# Nanobody edits against a GIY-YIG domain protein

The target was a GIY-YIG catalytic domain-containing protein from Ekhidna. Its site lay on a C-terminal helix and the tail beyond it, a largely hydrophobic surface interrupted by charged side chains.

Target sequence: MKNQSADEIFIYVLRLENGMYYVGQTNDLTRRFRNHHSKSSGAEWTRLHRPIEILRRFRTGLNDPDLALKYENECTLRCIHEFGWKNVRGGDYIYVDEEQHYLHLIQDSNLGNCICPVKVKDGIDISTIERCVFTLELEDEKYFVGTTKNLNLAILSELNGRGADWTRIFKPIRLIRVVSVNYDLEFESLHLQELKRAFLKYRCEDVRGGRFNLIHPESHWRMVVLQLEFNF

Starting nanobody: QVQLVETGGGLVQAGGSLRLSCAASGNINDNTPTGWFRQAPGKQRELVAAILINGRTFYADSVKGRFTISRDNTKGSVYLQMNSLKPEDTAVYYCAATYEYPSGERYTYWGRGTQVTVSS

This is the structural model for those sequences.
């Protein structure tokens, strides 16, 4: 099993400052932990967030780093599920930049359907959603109703200022509703239904989306009256 | 099947007043959004004022403070009181009402319009 010249590889989890975590592999855990305190021999993530303790360690039964990488990645993904994707780096998932890190994670089809750029209201399952109408809670009790064929990328765009004017003014906080769309032809009608629902539930002046994209309250109210009351 | 008839149009001097009335063959009530639109020659028809469910109202900026929409549920009629009229208010004024039927369908009906001419 273990060859003469190599020690068994461990997968380890570090707890770092600022509520952050790092997952790595080594054949000498004591030396590797010391190296993570070094400015020259640690990981970029552990240079930004100082190591506090070895939280967990696992034997792999392996002495080949390439084979151990599978276990390192699995451990990293489990830690992402437990501690949040923003707070964890390790294995192949080492981009320091938060947007690059998120985009890399969603390429993993198993995890990418389970992580969202914003908080998700309890009871919403995004793991099987492709086409949908979605409702975001924004700052200052504002709301946005959008459509997409890729929910997490759409929400990321709204969050980063590459979406609607409304969400550039009032930043997204939480995903609060998702309605699946089966066919592209259904988008317009379902989008309008969800906008009407939101106008009644929250207040017309606090809701935007689709053709209701005018920022000024009077222009918005005129559009609501024309479109919803008179079909003009 | 619903017919709407506007009355009260005519010629008036600038600064004067007119009251437009809209009568419908169907009932106009709290659940019947009703509005006044106008169209001047060479321009698109525009919403002037509306009275919606629960009595909520809308007014175009150009008429705020001068025009008042009201609904008389007893008569089933809608009115547009137009004060401080300007030559720019010259247009054909149309009544529109939206009815919801038991099927859940909504239909908007339009009157033929009444001419309002404001002389300088």
């Amino acid at each position: 099993m273990k060859n003469q010249s190599a020690d068994e590889i461990f997968i380890y989890v570090l707890r770092l400052e600022n509520g952050m975590y790092y997952v790595g592999q080594t054949n000498d855990l004591t030396r590797r932990f010391r190296n993570h305190h070094s400015k020259s021999s640690g990981a970029e993530w552990t240079r930004l967030h100082r190591p506090i303790e070895i939280l967990r360690r696992f034997r792999t039964g392996l002495n080949d780093p390439d084979l151990a990488l599978k276990y390192e990645n699995e451990c990293t993904l489990r830690c992402i599920h437990e501690f949040g994707w923003k707070n964890v780096r390790g294995g192949d998932y080492i981009y320091v930049d938060e947007e690059q890190h998120y985009l890399h994670l969603i390429q993993d089809s198993n995890l990418g359907n389970c992580i969202c750029p914003v908080k998700v209201k309890d009871g919403i399952d995004i793991s099987t959603i492709e086409r949908c109408v979605f409702t975001l809670e924004l700052e200052d009790e504002k709301y946005f109703v959008g459509t997409t064929k890729n929910l997490n990328l759409a929400i990321l765009s709204e969050l980063n200022g590459r979406g609607a004017d409304w969400t550039r003014i009032f930043k997204p906080i939480r995903l609060i509703r998702v309605v699946s769309v089966n066919y592209d032809l259904e988008f317009e009608s379902l989008h309008l239904q969800e906008l009407k629902r939101a106008f009644l539930k929250y207040r017309c002046e606090d809701v935007r989306g689709g053709r209701f994209n005018l920022i000024h309250p009077e222009s918005h109210w005129r559009m609501v009256v024309l479109q919803l009351e008179f079909n003009f | 099947q619903v017919q709407l008839v506007e009355t009260g149009g005519g010629l008036v001097q600038a600064g004067g007043s007119l009251r437009l009335s809209c009568a419908a063959s169907g009932n106009i009530n709290d659940n019947t959004p009703t509005g006044w639109f106008r169209q001047a020659p060479g321009k698109q028809r525009e919403l002037v004022a509306a009275i919606l469910i629960n009595g909520r109202t809308f007014y175009a900026d150009s008429v705020k403070g001068r025009f008042t929409i009201s609904r008389d549920n007893t008569k089933g009629s809608v009115y547009l009181q137009m004060n401080s009229l300007k030559p720019e208010d010259t247009a054909v004024y149309y009544c529109a009402a939206t009815y919801e039927y038991p099927s859940g369908e909504r239909y908007t009906y339009w009157g033929r319009g009444t001419q309002v001419t404001v002389s300088s």

Numbering runs sequentially along each chain, so positions above 120 always belong to the target. All structures and changes in binding were computed, not measured. Each variant was made from the best design so far, the incumbent, and compared with it.

## 1. Pro33 and Arg56

With glutamate in place of Pro33 and serine in place of Arg56, the target was predicted to be engaged far worse than by the starting design. Pro33, in CDR1, had rested against the target's Glu229, and Arg56, in CDR2, against Trp221. No reliable pose emerged, perhaps because an acid now faced Glu229 or because serine was too short to reach Trp221.

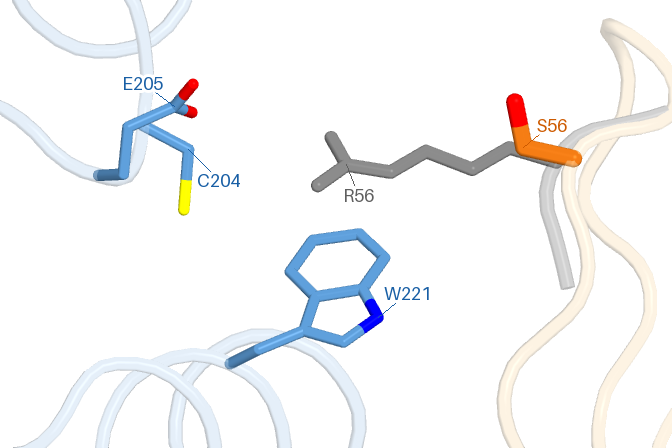
Serine in place of Arg56 near Glu205 and Trp221, with the old side chain gray, the new one orange and target residues blue. These views use one predicted model apiece and draw its polar contacts as dashes; some don't hold up in repeat predictions, and the text doesn't count them.

## 2. Phe58 and Arg106

Tyrosine in place of Phe58 and lysine in place of Arg106 yielded a predicted binder roughly equivalent to the incumbent, which was retained. The CDR2 ring still lay against the target's Trp221 and Arg222. In CDR3, lysine lost arginine's salt bridge to Glu229, suggesting that this bridge was dispensable.

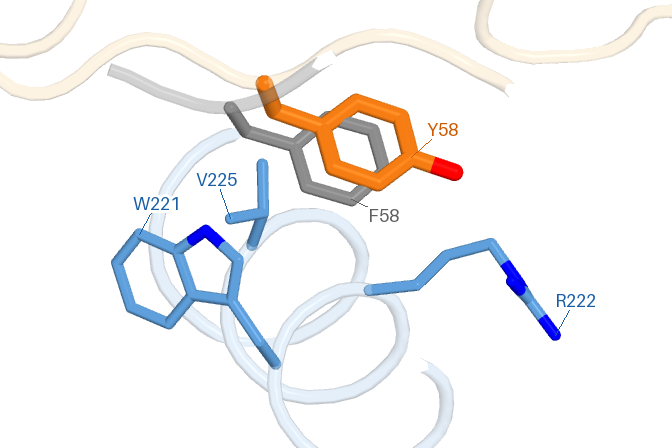
Tyrosine in place of Phe58, with Trp221, Arg222 and Val225.

## 3. Thr34 and Thr98

Checked in silico, alanine in place of Thr34 with arginine in place of Thr98 looked like a large downgrade. Thr34 had only grazed the target's Phe230, whereas Thr98, in CDR3, had hydrogen-bonded to the Glu229 backbone. The complex could not be modelled confidently; arginine may have been too bulky for so close an approach.

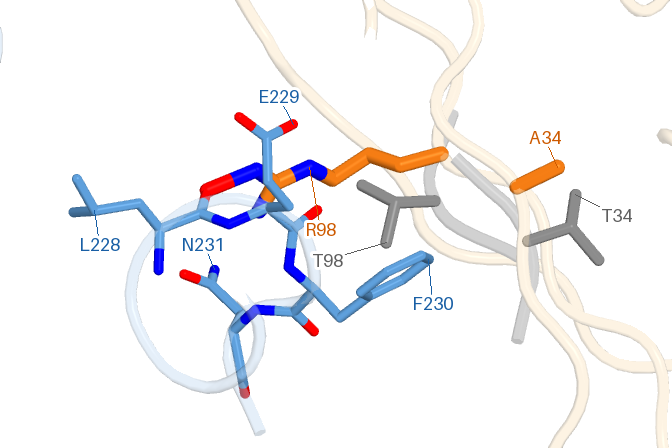
Alanine in place of Thr34 and arginine in place of Thr98, near Glu229 and Phe230.

## 4. Leu52 and Arg106

The predicted effect on binding of valine in place of Leu52, with lysine in place of Arg106, was positive, and both edits were carried forward. Valine kept leucine's contacts with the target's Trp221, Val225 and Glu229, while lysine again gave up the salt bridge.

Elsewhere, the binder's Pro33 reached Phe230, the Ile53 backbone hydrogen-bonded to Glu229, and Arg56 paired with Glu205, although Lys64 lost its bridge to Glu218. The smaller valine may have let CDR2 settle closer, but it was never tested alone.

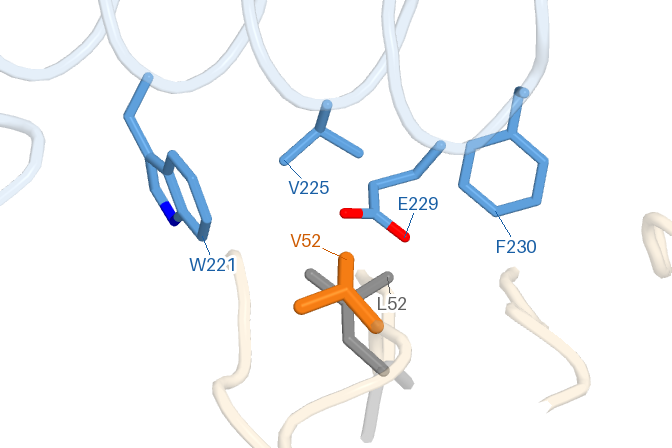
Valine in place of Leu52, with Trp221, Val225 and Glu229.

## 5. Pro33 and Tyr59

With aspartate in place of both Pro33 and Tyr59, predicted engagement was far worse than the incumbent's, and the pose was uncertain. Proline had lain against the target's Glu229 and Phe230, and tyrosine had brushed Glu218. Each edit thus put an acid near a glutamate, plausibly causing repulsion.

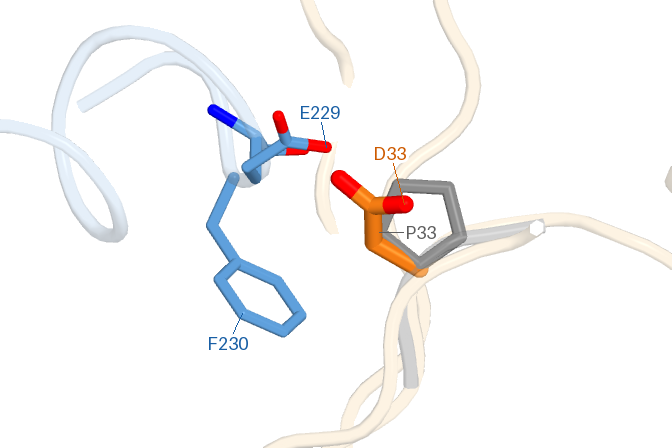
Aspartate in place of Pro33, beside Glu229 and Phe230.

## 6. Thr57 and Phe58

Valine in place of Thr57 and serine in place of Phe58 yielded a much looser predicted binder, with no dependable pose. Thr57 had bonded to the target's Trp221 through its backbone, which valine could in principle also do. The likelier cost was losing the ring that covered Glu218, Trp221 and Arg222.

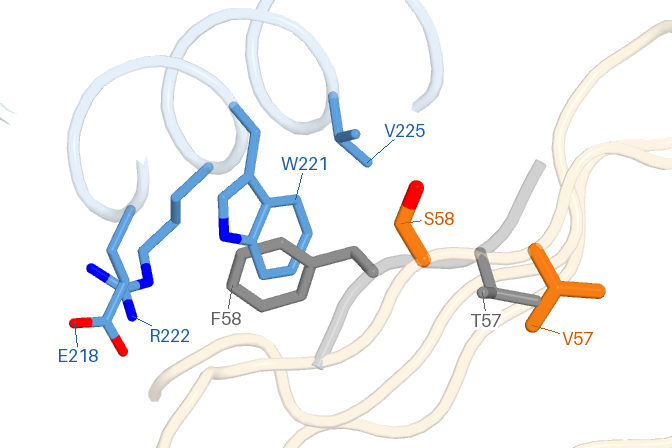
Valine in place of Thr57 and serine in place of Phe58, near Glu218, Trp221 and Arg222.

## 7. Asn54

Leucine in place of Asn54 looked like an upgrade in silico, and this variant became the incumbent. The CDR2 asparagine had made no lasting contact. Leucine packed against the target's Leu200, Leu228 and Glu229, and its backbone hydrogen-bonded to Glu229. This lone edit probably helped by burying nonpolar surface that the polar amide had left unused.

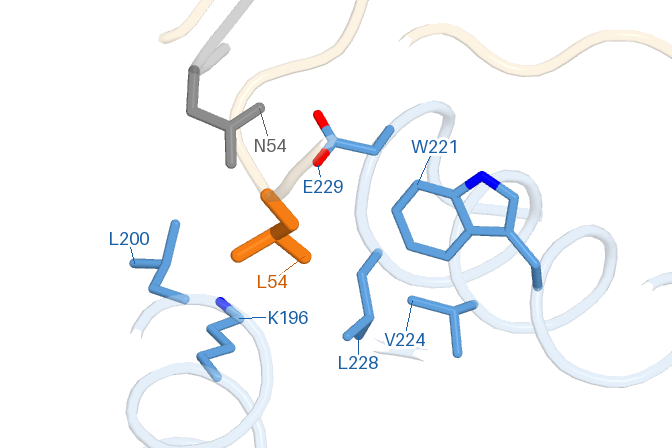
Leucine in place of Asn54, with Leu200, Leu228 and Glu229.

## 8. Pro33 and Ile53

The computed effect of tyrosine in place of Pro33, with valine in place of Ile53, was strongly negative, and no credible pose was found. Ile53 had bonded to the target's Glu229 through its backbone, which valine retains. That pointed tentatively to proline, whose compact, rigid ring may have fitted against Glu229 and Phe230 as tyrosine could not.

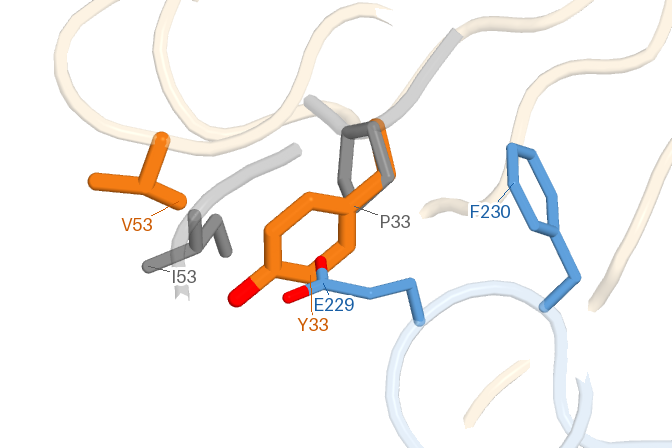
Tyrosine in place of Pro33 and valine in place of Ile53, near Glu229 and Phe230.

## 9. Pro33 and Ile53

With arginine in place of Pro33 and leucine in place of Ile53, the target was predicted to be engaged far worse. Although arginine could complement the target's Glu229, the binder could not be placed with confidence. Acidic, aromatic and basic replacements had now fared alike, suggesting that proline's shape mattered more than charge, though each came with a second edit.

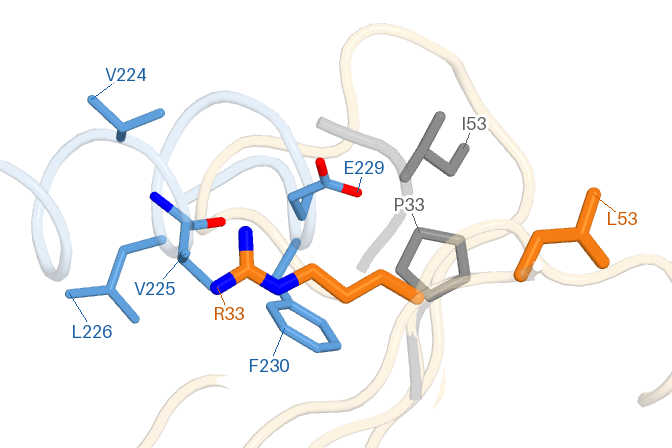
Arginine in place of Pro33 and leucine in place of Ile53, near Val225, Glu229 and Phe230.

## 10. Leu54 and Phe58

Tyrosine in place of Leu54 and threonine in place of Phe58 gave a far looser predicted binder whose pose was unresolved. Tyrosine may have fitted poorly between the target's Leu200 and Leu228, while threonine offered little to replace the ring's packing on Trp221 and Val225.

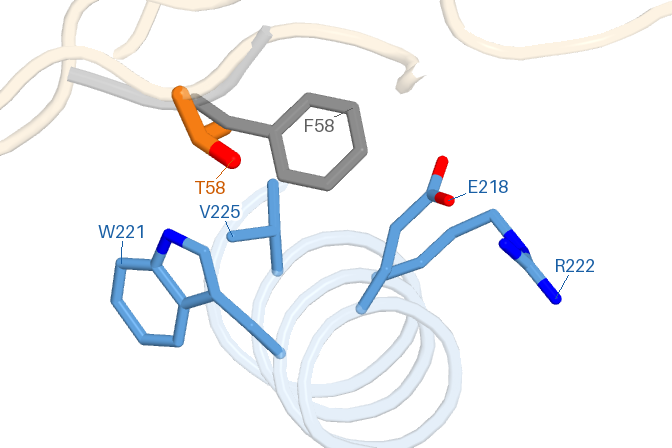
Threonine in place of Phe58, with Trp221, Arg222 and Val225.

## 11. Leu54 and Phe58

In silico, threonine in place of Leu54 with leucine in place of Phe58 appeared to be a large downgrade, without a trustworthy pose. Threonine shortened the side chain that had met the target's Leu200. Leucine kept position 58 hydrophobic but removed its flat face against Trp221. Either loss could have been responsible.

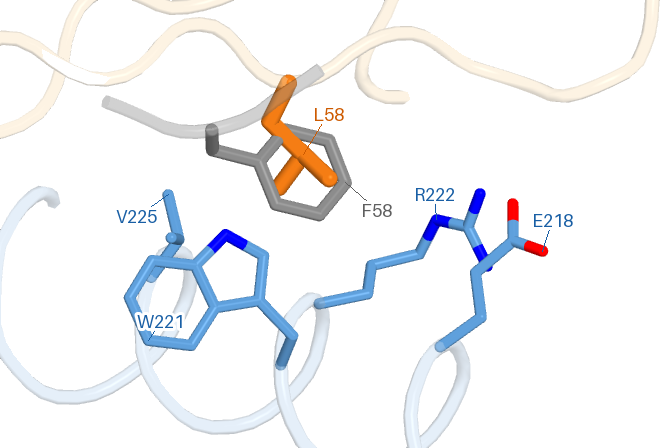
Leucine in place of Phe58, with Trp221, Arg222 and Val225.

## 12. Phe58 and Tyr107

The predicted effect of tyrosine in place of Phe58 and threonine in place of Tyr107 was positive, and both edits were kept. The ring stayed on the target's Trp221 and Val225, exchanging Glu218 and Arg222 for Cys204. Neither residue at CDR3 position 107 made steady contact.

In the binder's framework, Glu46 formed a salt bridge with Arg222, and Leu47 gained packing on Trp221 and a backbone hydrogen bond to Arg222. Meanwhile Phe37 left Phe230, Leu47 left Val225, and Val52 left Trp221. Since Tyr58 had earlier featured in a neutral variant, the contacts did not settle which edit helped.

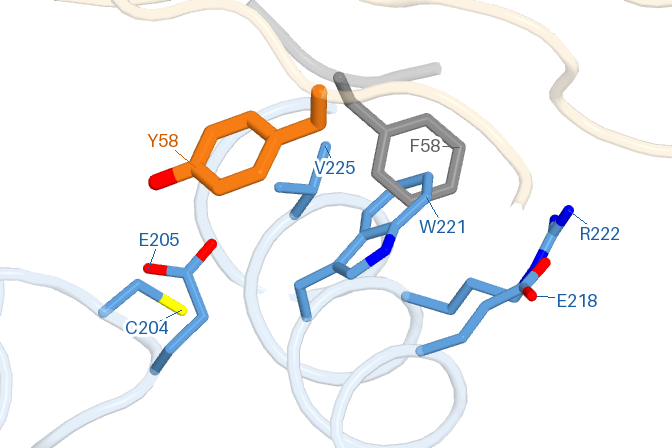
Tyrosine in place of Phe58, with Cys204, Trp221 and Val225.

## 13. Gly35 and Arg56

With arginine in place of Gly35 and lysine in place of Arg56, modelled engagement was far worse and the pose indeterminate. Gly35 had skimmed the target's Phe230, probably leaving little room for arginine. Arg56 had packed on Leu200 and hydrogen-bonded to the backbone of Phe199 and Leu200, an arrangement lysine might not reproduce despite its matching charge.

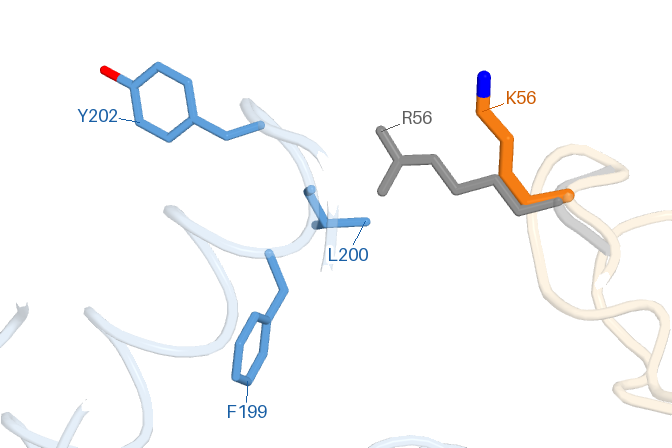
Lysine in place of Arg56, with Phe199, Leu200 and Tyr202.

## 14. Val52 and Tyr58

Leucine in place of both Val52 and Tyr58 yielded a much looser predicted binder that lacked a convincing pose. Val52 had packed on the target's Glu229, but leucine had been tolerated there in the starting design. Losing the aromatic ring against Cys204, Trp221 and Val225 was therefore the likelier cause.

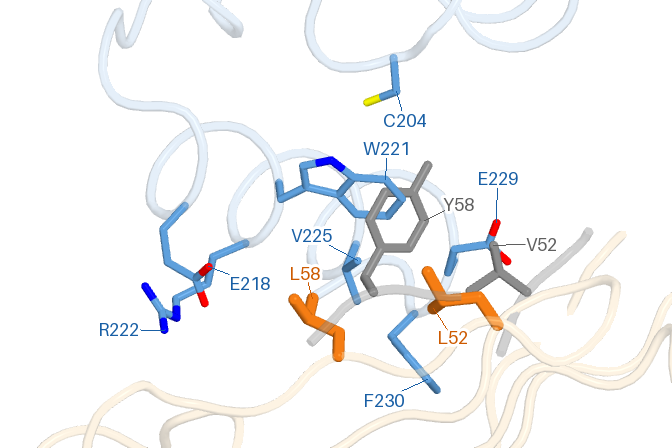
Leucine in place of both Val52 and Tyr58, near Trp221, Val225 and Glu229.

## What the predictions favor

The best design overall was variant 12, which carried Val52, Leu54, Tyr58, Lys106 and Thr107. It had a confidently modelled interface and was predicted to bind far better than the starting nanobody.

Final sequence: QVQLVETGGGLVQAGGSLRLSCAASGNINDNTPTGWFRQAPGKQRELVAAIVILGRTYYADSVKGRFTISRDNTKGSVYLQMNSLKPEDTAVYYCAATYEYPSGEKTTYWGRGTQVTVSS

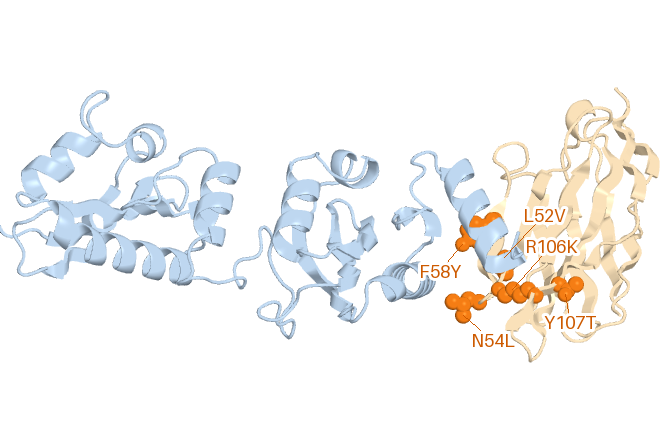
The final complex, with the target pale blue, the binder pale orange and side chains differing from the start as orange spheres.

The predictions favored broad hydrophobic coverage of the site. In CDR2, that meant an aromatic ring at 58 against the target's Trp221 and Val225, a compact valine at 52 against Glu229, and leucine at 54 against Leu200. The binder's Pro33, Ala50 and Thr98 supplied small side chains around Phe230, while framework residues Phe37, Leu47 and Trp110 covered Leu226 and Phe232.

Polar contacts completed the interface: the binder's Glu46 paired with Arg222, and Arg56, Lys106 and Thr108 hydrogen-bonded to the target's backbone. A salt bridge from position 106 to Glu229 appeared unnecessary.

The predictions disfavored replacing Pro33 or Arg56, removing the ring at 58, exchanging Leu54 for tyrosine or threonine, and placing arginine at 35 or 98. All these warnings came from paired edits, with the most consistent evidence supporting proline at 33 and an aromatic side chain at 58.